Designing an antibody Fv against an Xre family transcriptional regulator from Acinetobacter

Target sequence: MLANNAARRTVINETDVALARRKAALTQEQFASILGVSKRTLESWEQGIRRPSGAAQSLIKLFILNPEFVKESLA

Starting design, with heavy and light chains each numbered sequentially: VH: EVQLQESGPGLVKPSETLSLTCTVSGDSVSSRVWNWIRQPPGRALEWMGYIDSRGTAYYSLSLRSRITISRDTSKNQYSLRLSSVTAADTAMYYCALSKPGSDALLYWGQGTTVTVSS VL: DIVLTQSPSSLSASVGDRVTITCRASESFPPLVEDLMHWFQQKPGKAPKLLIYLVSSLASGVPSRFSGSGSGTDFTLTISSLQPEDFATYYCQQAGDDDDTFGQGTKLEIK

The predicted pose of the binder on its target:
């Protein structure tokens, strides 16, 4: 599968989480709901208070790569 | 080295508001995540809530109707208000700093006792 | 929402013993959330001290005789060779999705 520059990074940082949400054009509440986490958890990832799990990081990379496909697939 | 010190009245009357302040030194109150935890005498610790670096507060489910956490960046302090207190709110109160990345409670103040009694 | 139940609630042990304390969560963390399970030591009249964070990571300055493990709903704290300074109360804590909770504590006493 071909890579996006951001989606190929080894570690997802807090700006990548916010970027994924912004590219999907979702509110924090909507994005948290799709991911199955609370808004508190999503905000904690965006601020570096907590880190997303490995599975969450993979999903965030997919959102960066193709936000409309992933958003529609999980909706 | 980060240091935290709780302060406030040790005695509060039932139905009134408990107010405590945590003074932070060695770091900025606006750059970290700051918690309040309490411990009733002889019982388990209870997380009450925190305020994050953007000033957003999150509260435990059991207390969220009665609790406010706020900060004063000019004094490098953050505060706890708990309204409508009862004897069940008698406890040792701690302020504590979250460790970045894990949200673990890394540095704690020494604690201050608050008794709710008429 | 998540209740943490520690076992045992108290125990007596001798210096040199291997001690295991368990912490059981009433439900698993949501699928995409890390196991934010932490362990604390508290001596009478003192604030708690962080021992283990993120299930198994040793906090700075904590002796290597302390270790943590677990996943899902079952987590353990182990002291491989008990020392006189280890007699205290131990708490597990999960930094949860919406709410943080502590276990009820395990009091470790000298026999």
């Amino acid at each position: 599968m071909l890579a996006n520059n951001a989606a190929r990074r080894t570690v997802i940082n807090e700006t990548d989480v916010a970027l994924a949400r912004r590219k999907a054009a979702l509110t924090q509440e909507q994005f948290a709901s799709i991911l199955g986490v609370s808004k508190r958890t999503l905000e904690s990832w965006e601020q570096g208070i907590r880190r997303p799990s490995g599975a969450a990081q993979s999903l965030i990379k997919l959102f960066i790569l193709n936000p409309e496909f992933v958003k529609e697939s999980l909706a | 080295e980060v240091q935290l010190q709780e302060s406030g009245p040790g005695l509060v009357k039932p139905s009134e508001t408990l107010s405590l302040t945590c003074t932070v030194s060695g770091d900025s109150v606006s750059s970290r995540v700051w918690n309040w935890i309490r411990q009733p005498p002889g019982r388990a610790l209870e997380w009450m809530g925190y305020i994050d670096s953007r000033g957003t507060a999150y509260y435990s489910l059991s207390l969220r109707s009665r609790i406010t956490i706020s900060r004063d960046t000019s004094k490098n302090q953050y505060s706890l208000r708990l309204s409508s207190v009862t004897a069940a709110d008698t406890a040792m109160y701690y302020c504590a700093l979250s460790k970045p990345g894990s949200d673990a409670l890394l540095y704690w103040g020494q604690g201050t006792t608050v008794t709710v009694s008429s | 929402d998540i209740v943490l139940t520690q076992s045992p609630s108290s125990l007596s042990a001798s210096v040199g013993d291997r001690v295991t304390i368990t912490c059981r969560a009433s439900e698993s963390f949501p699928p995409l959330v890390e196991d934010l399970m932490h362990w604390f030591q508290q001596k009478p009249g003192k604030a708690p001290k962080l021992l283990i964070y993120l299930v198994s990571s040793l906090a700075s300055g904590v002796p290597s005789r302390f270790s943590g493990s677990g996943s899902g709903t079952d987590f353990t704290l182990t002291i491989s060779s008990l020392q006189p300074e280890d007699f205290a109360t131990y708490y597990c804590q999960q930094a949860g999705d919406d709410d943080d909770t502590f276990g009820q504590g395990t009091k470790l006493e000298i026999k």

All structures and effects on binding described here are computed, and none comes from an experiment.

Trial 1. V to Y at position 33 in light CDR-L1 makes no real difference to the score. The valine only grazes target V37, T41 and S53, while the tyrosine rests against V37 and T41. Light D97 loses a backbone hydrogen bond to target T41, which may offset the added packing. The starting design stays.

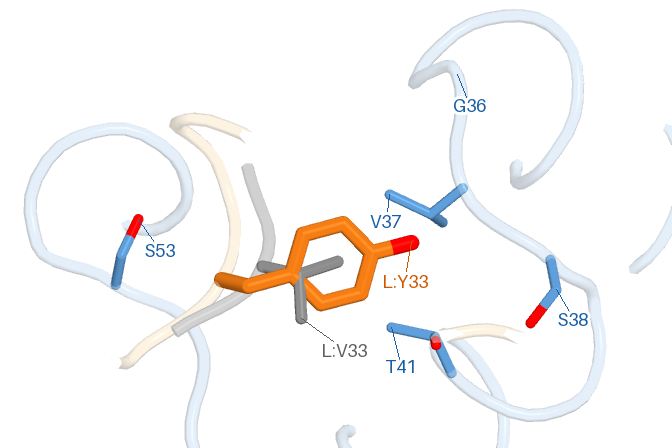
Light V to Y at position 33 near target V37, T41 and S53, with the old side chain gray, the new one orange and target residues blue. Dashes in these pictures mark polar contacts in a single prediction; the description keeps to bonds found in a majority of the models.

Trial 2. Replacing D with Y at position 98 in light CDR-L3 is a large predicted loss. The aspartate lies against target S38, and its backbone hydrogen-bonds to target R40. The variant cannot be placed reliably, so its contacts are unknown. A bulky, uncharged ring may simply be a poor fit beside that arginine.

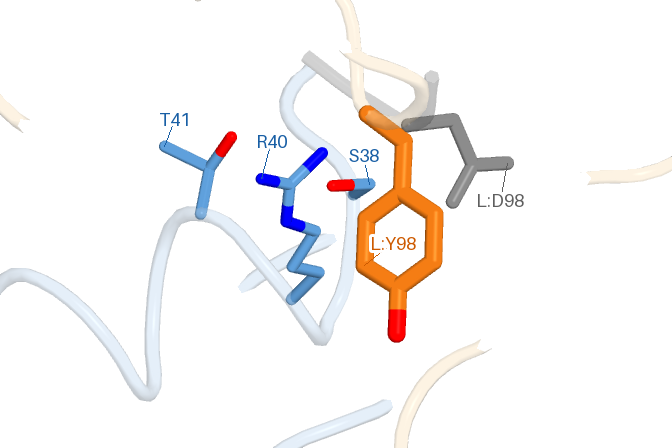
Light D to Y at position 98, overlaid on the earlier design's pose, with target S38, R40 and T41.

Trial 3. With D to F at position 97 in light CDR-L3, the design is less likely to bind, by the model. The aspartate touches target V37 and S38 and hydrogen-bonds to S38 and T41 through both side chain and backbone. Phenylalanine has no polar side-chain group and makes just a backbone bond to target R50. Losing that network probably explains the drop.

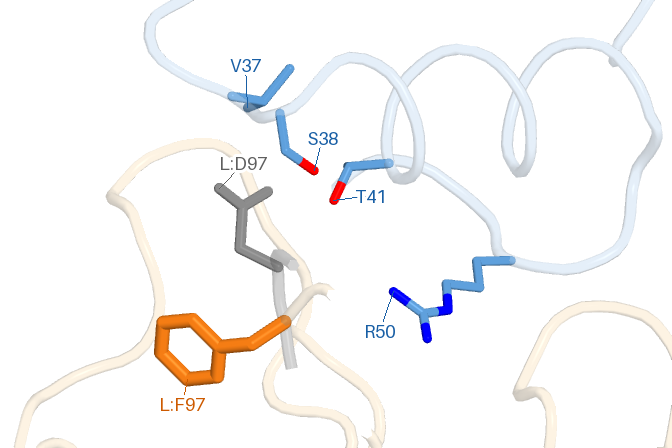
Light D to F at position 97, with target V37, S38, T41 and R50.

Trial 4. D to T at position 52 in heavy CDR-H2 is computed to be favorable and becomes the best design so far. The aspartate hydrogen-bonds to target Q47 but sits close to the equally negative target E43. Threonine keeps the Q47 bond and adds packing on target I49. Heavy T56 now bonds to E43, and heavy Y58 to target K39. Relief of charge repulsion is the likely benefit.

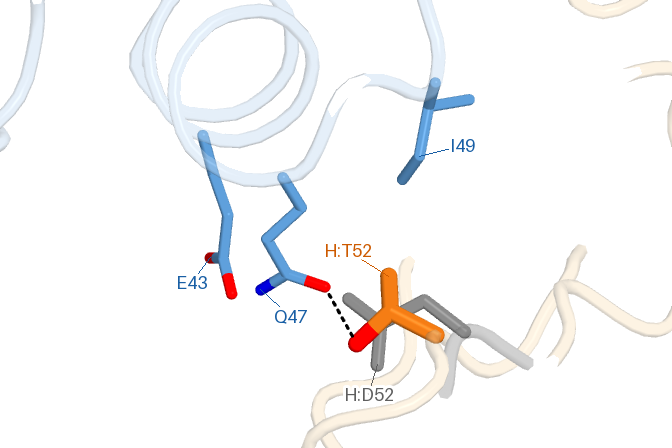
Heavy D to T at position 52, with target E43, Q47 and I49.

Trial 5. D to V at light position 97 is inferior by the score to the best design so far. Valine holds no lasting contact with the target, so the aspartate's bonds to target S38 and T41 disappear, as do the new heavy T56 and Y58 bonds. Since a small hydrophobic residue suffers as a large one does, missing polarity seems to matter more than size.

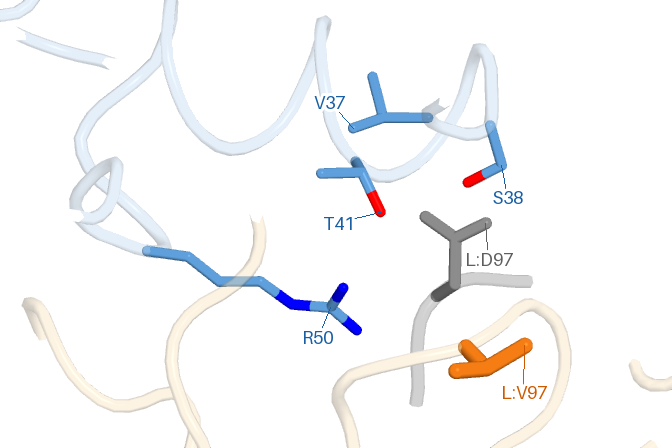
Light D to V at position 97, with target V37, S38, T41 and R50.

Trial 6. D to Q at light position 97 leaves predicted binding about level, and the aspartate stays. Glutamine preserves the packing on target V37 and S38, a backbone bond to S38 and a side-chain bond to T41. This suggests that the position needs hydrogen bonding more than a negative charge.

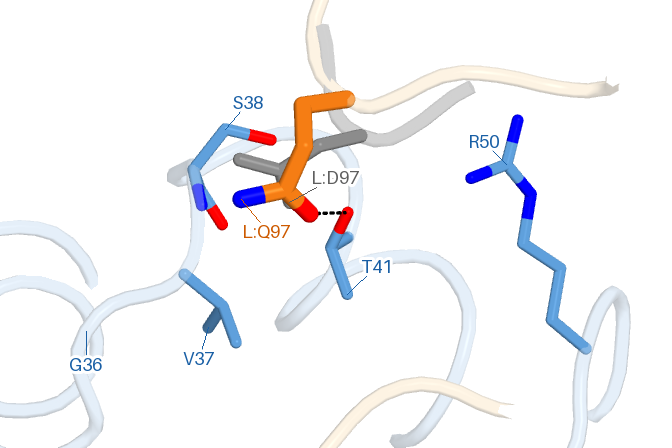
Light D to Q at position 97, with target V37, S38 and T41.

Trial 7. The score hardly moves with D to E at light position 98, so it is not kept. Both acids lie against target S38, although heavy T56 lets go of target E43 in the variant. Keeping the charge and adding only a methylene is apparently tolerated where a ring is not.

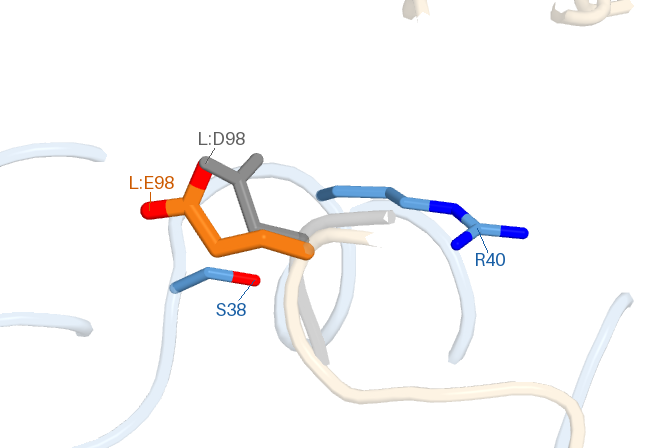
Light D to E at position 98, with target S38 and R40.

Trial 8. L to F at position 32 in light CDR-L1 is computed to be neutral. Leucine nestles against target L35, A55 and A56, and its backbone bonds to target S53. Phenylalanine keeps A55 and A56 and reaches target V37 and W45, but gives up L35 and the S53 bonds. It looks like an even trade on a hydrophobic patch, and leucine remains.

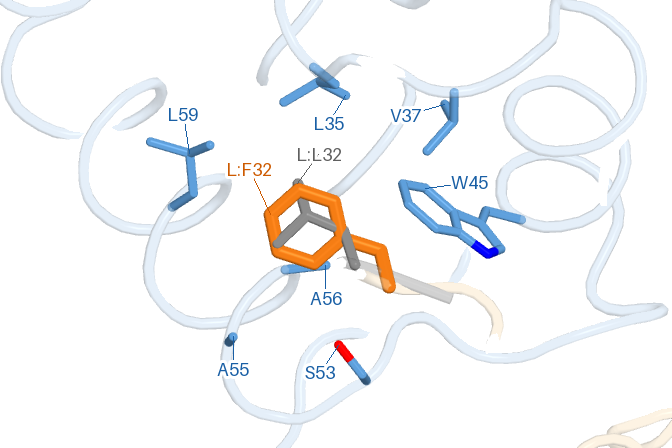
Light L to F at position 32, with target L35, V37, W45, S53, A55 and A56.

Trial 9. L to Y at position 36 in light CDR-L1 brings neither a predicted gain nor a loss. Both residues lean on target R50, and tyrosine adds a hydrogen bond to the backbone of target R51. Meanwhile light L32 loses its backbone-to-backbone bond with target S53, perhaps cancelling the benefit. The replacement is dropped.

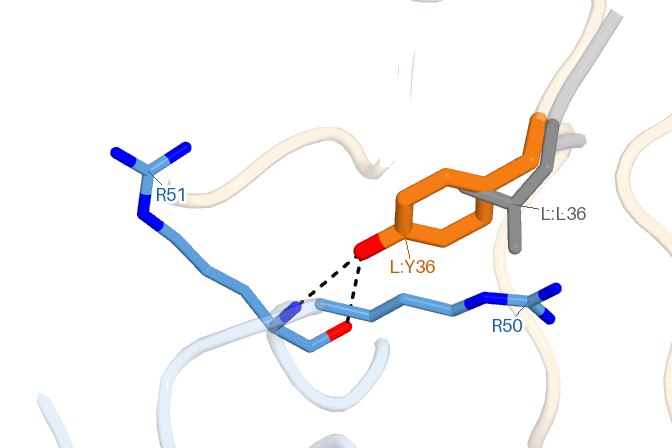
Light L to Y at position 36, with target R50 and R51.

Trial 10. With G to K at position 96 in light CDR-L3, the design is about as likely to bind, by the model, and glycine stays. The glycine backbone hydrogen-bonds to target R50, whereas lysine finds no stable partner. The backbone of light D97 takes over that bond, which may be why the change costs so little.

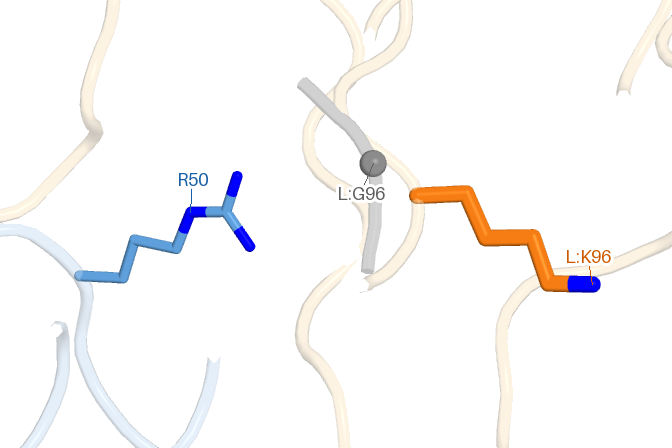
Light G to K at position 96, with target R50.

Trial 11. P to H at position 30 in light CDR-L1 is a predicted gain and is carried forward. Proline only brushes target G36 and cannot donate a hydrogen bond, while histidine bonds to the G36 backbone. Light P31 also gains a backbone bond to target S53, and heavy T52 bonds to target E43. Engaging this target loop plausibly helps seat CDR-L1.

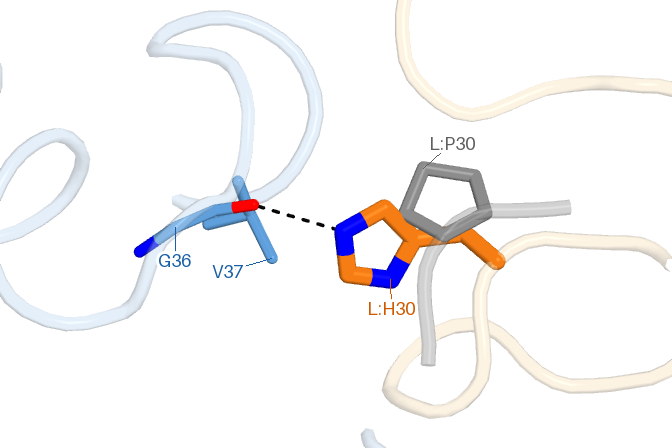
Light P to H at position 30, with target G36 and V37.

Trial 12. R to S at position 54 in heavy CDR-H2 scores level with the best design so far and is set aside. In that design the arginine packs against target Q47 and no longer has its original salt bridge to target E43. Serine exchanges the packing for a hydrogen bond to E43, so a positive charge seems dispensable here.

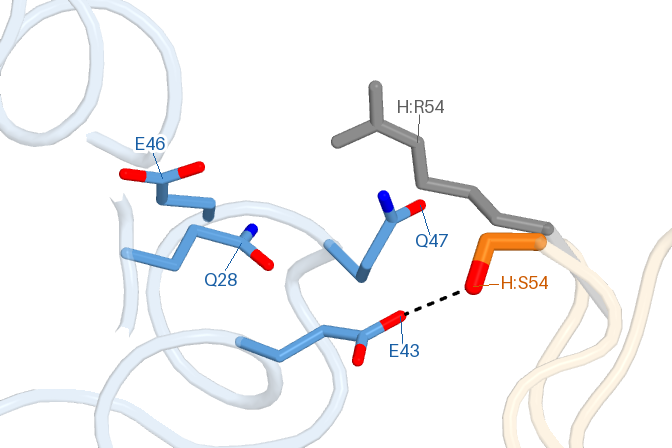
Heavy R to S at position 54, with target E43 and Q47.

Trial 13. T to R at heavy position 52 is computed to be strongly unfavorable. In place of threonine's hydrogen bond to target E43, arginine forms a salt bridge and presses against E43 and target I49. However, heavy S53 loses its bond to target Q47, and heavy Y58 parts from target K39. The long side chain probably disrupts its neighbors by more than the charge pairing repays.

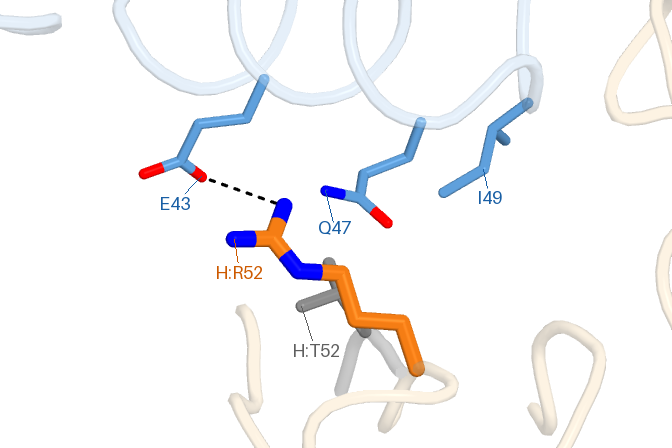
Heavy T to R at position 52, with target E43, Q47 and I49.

Trial 14. T to S at heavy position 52 has no clear effect on the score, and threonine is retained. Either hydroxyl bonds to target E43, so the methyl group appears optional. Taken with the aspartate and arginine results, this points to a small, uncharged polar residue.

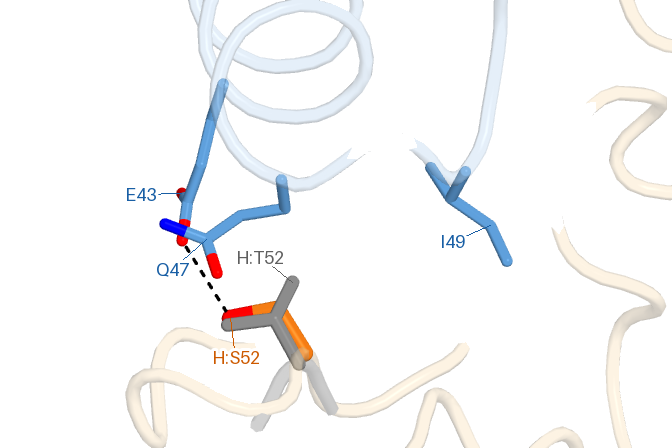
Heavy T to S at position 52, with target E43, Q47 and I49.

Trial 15. Predicted binding holds steady with T to Q at position 56 in heavy CDR-H2. Both side chains rest against target E43, and the longer amide finds no additional partner. Threonine stays.

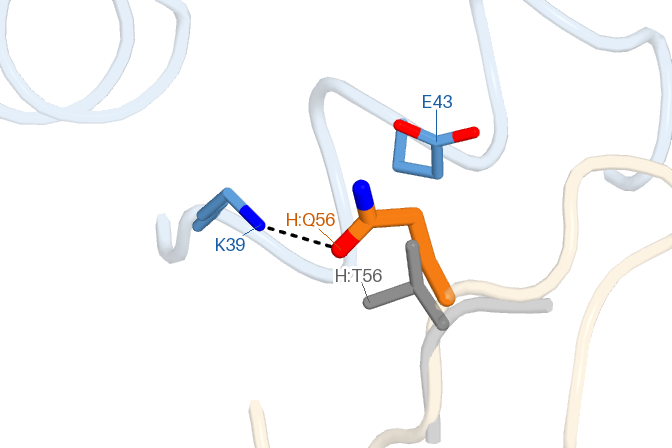
Heavy T to Q at position 56, with target K39 and E43.

Trial 16. V to M at light position 33 is superior by the score and gives the new best design so far. Valine just skims target T41, R50 and S53, while methionine settles against T41. Light H30 also gains packing on target V37, and heavy S98 on target I49. A flexible chain may fit here more easily than the tyrosine of trial 1, though that comparison uses an earlier design.

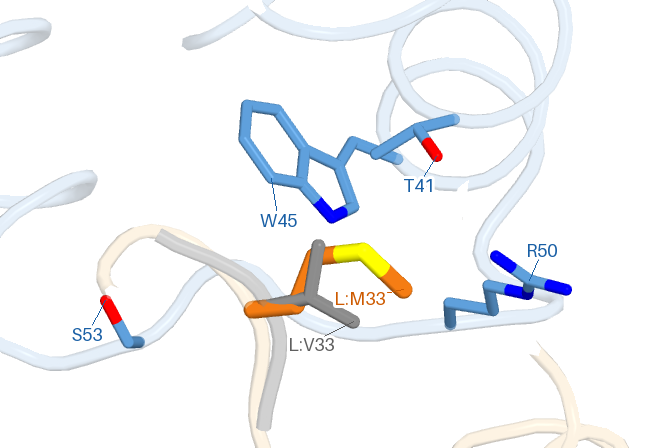
Light V to M at position 33, with target T41, R50 and S53.

Trial 17. D to M at position 103 in heavy CDR-H3 produces a large predicted loss. The aspartate forms salt bridges with target R40 and R50 and a backbone bond with target I49. Methionine keeps only the packing on I49 and R50. Heavy W47 loses its packing on R40 and heavy Y50 its bond to it, suggesting that the acid also holds this arginine in place.

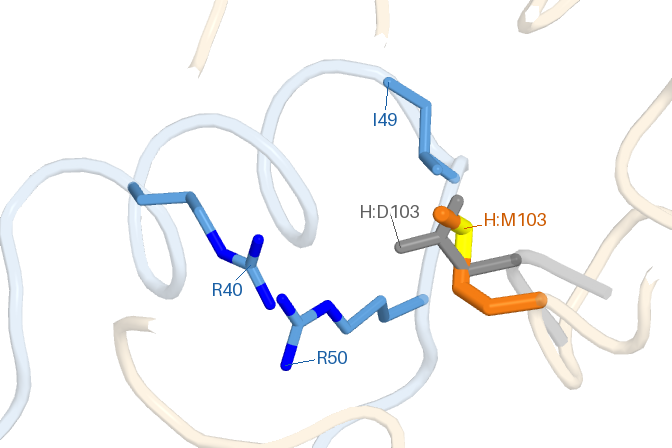
Heavy D to M at position 103, with target R40, I49 and R50.

Trial 18. S to L at position 53 in heavy CDR-H2 is computed to be roughly neutral and is not adopted. Serine hydrogen-bonds to target Q47 through its side chain. Leucine does so through its backbone and covers Q47 and target I49, but heavy S98 loses touch with I49, so packing seems mostly redistributed.

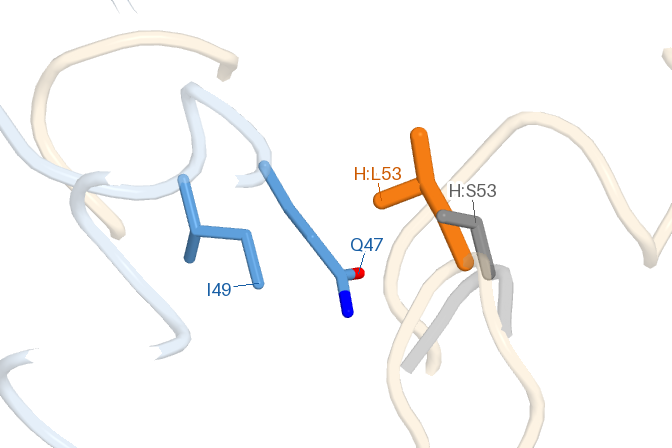
Heavy S to L at position 53, with target Q47 and I49.

The best design overall comes from trial 16 and carries heavy D to T at position 52, light P to H at position 30 and light V to M at position 33. By the model, it is far more likely to bind than the starting design, and its interface is predicted with confidence.

Final design: VH: EVQLQESGPGLVKPSETLSLTCTVSGDSVSSRVWNWIRQPPGRALEWMGYITSRGTAYYSLSLRSRITISRDTSKNQYSLRLSSVTAADTAMYYCALSKPGSDALLYWGQGTTVTVSS VL: DIVLTQSPSSLSASVGDRVTITCRASESFHPLMEDLMHWFQQKPGKAPKLLIYLVSSLASGVPSRFSGSGSGTDFTLTISSLQPEDFATYYCQQAGDDDDTFGQGTKLEIK

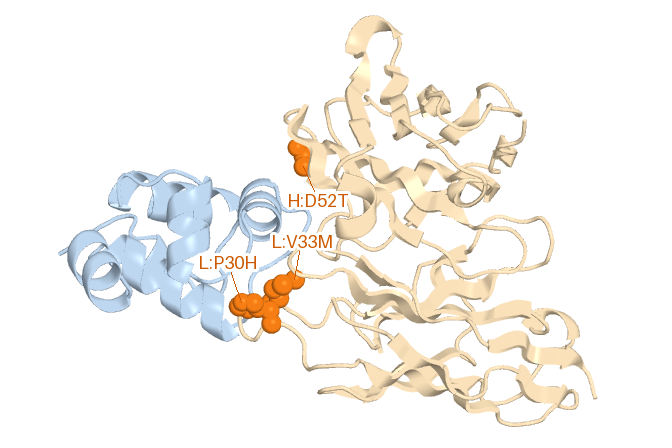
The whole final complex, with the target pale blue, the binder pale orange and side chains that differ from the start as orange spheres.

The predictions favor acids facing target R40 and R50. Heavy D103 pairs with both, as does the untested light D100, while heavy W47 and Y50 lie against R40 and the CDR-H3 backbone bonds to target G48 and I49. Beside target S38 and T41, light position 97 does best with a hydrogen-bonding side chain such as D or Q, and light position 98 accepts D or E.

Near target E43, the model prefers a small hydroxyl residue, T or S, at heavy position 52, with heavy 53, 54 and 56 more forgiving. In CDR-L1 it favors histidine at light 30 for the target G36 backbone, L or F at light 32 for the patch around target A55 and A56, and methionine at light 33 against target T41.

The choices predicted to hurt are D or R at heavy 52, hydrophobic residues at light 97, tyrosine at light 98, and trading the acid at heavy 103 for a hydrophobic chain. A new contact, even a salt bridge, is also worth weighing against what the neighboring residues lose.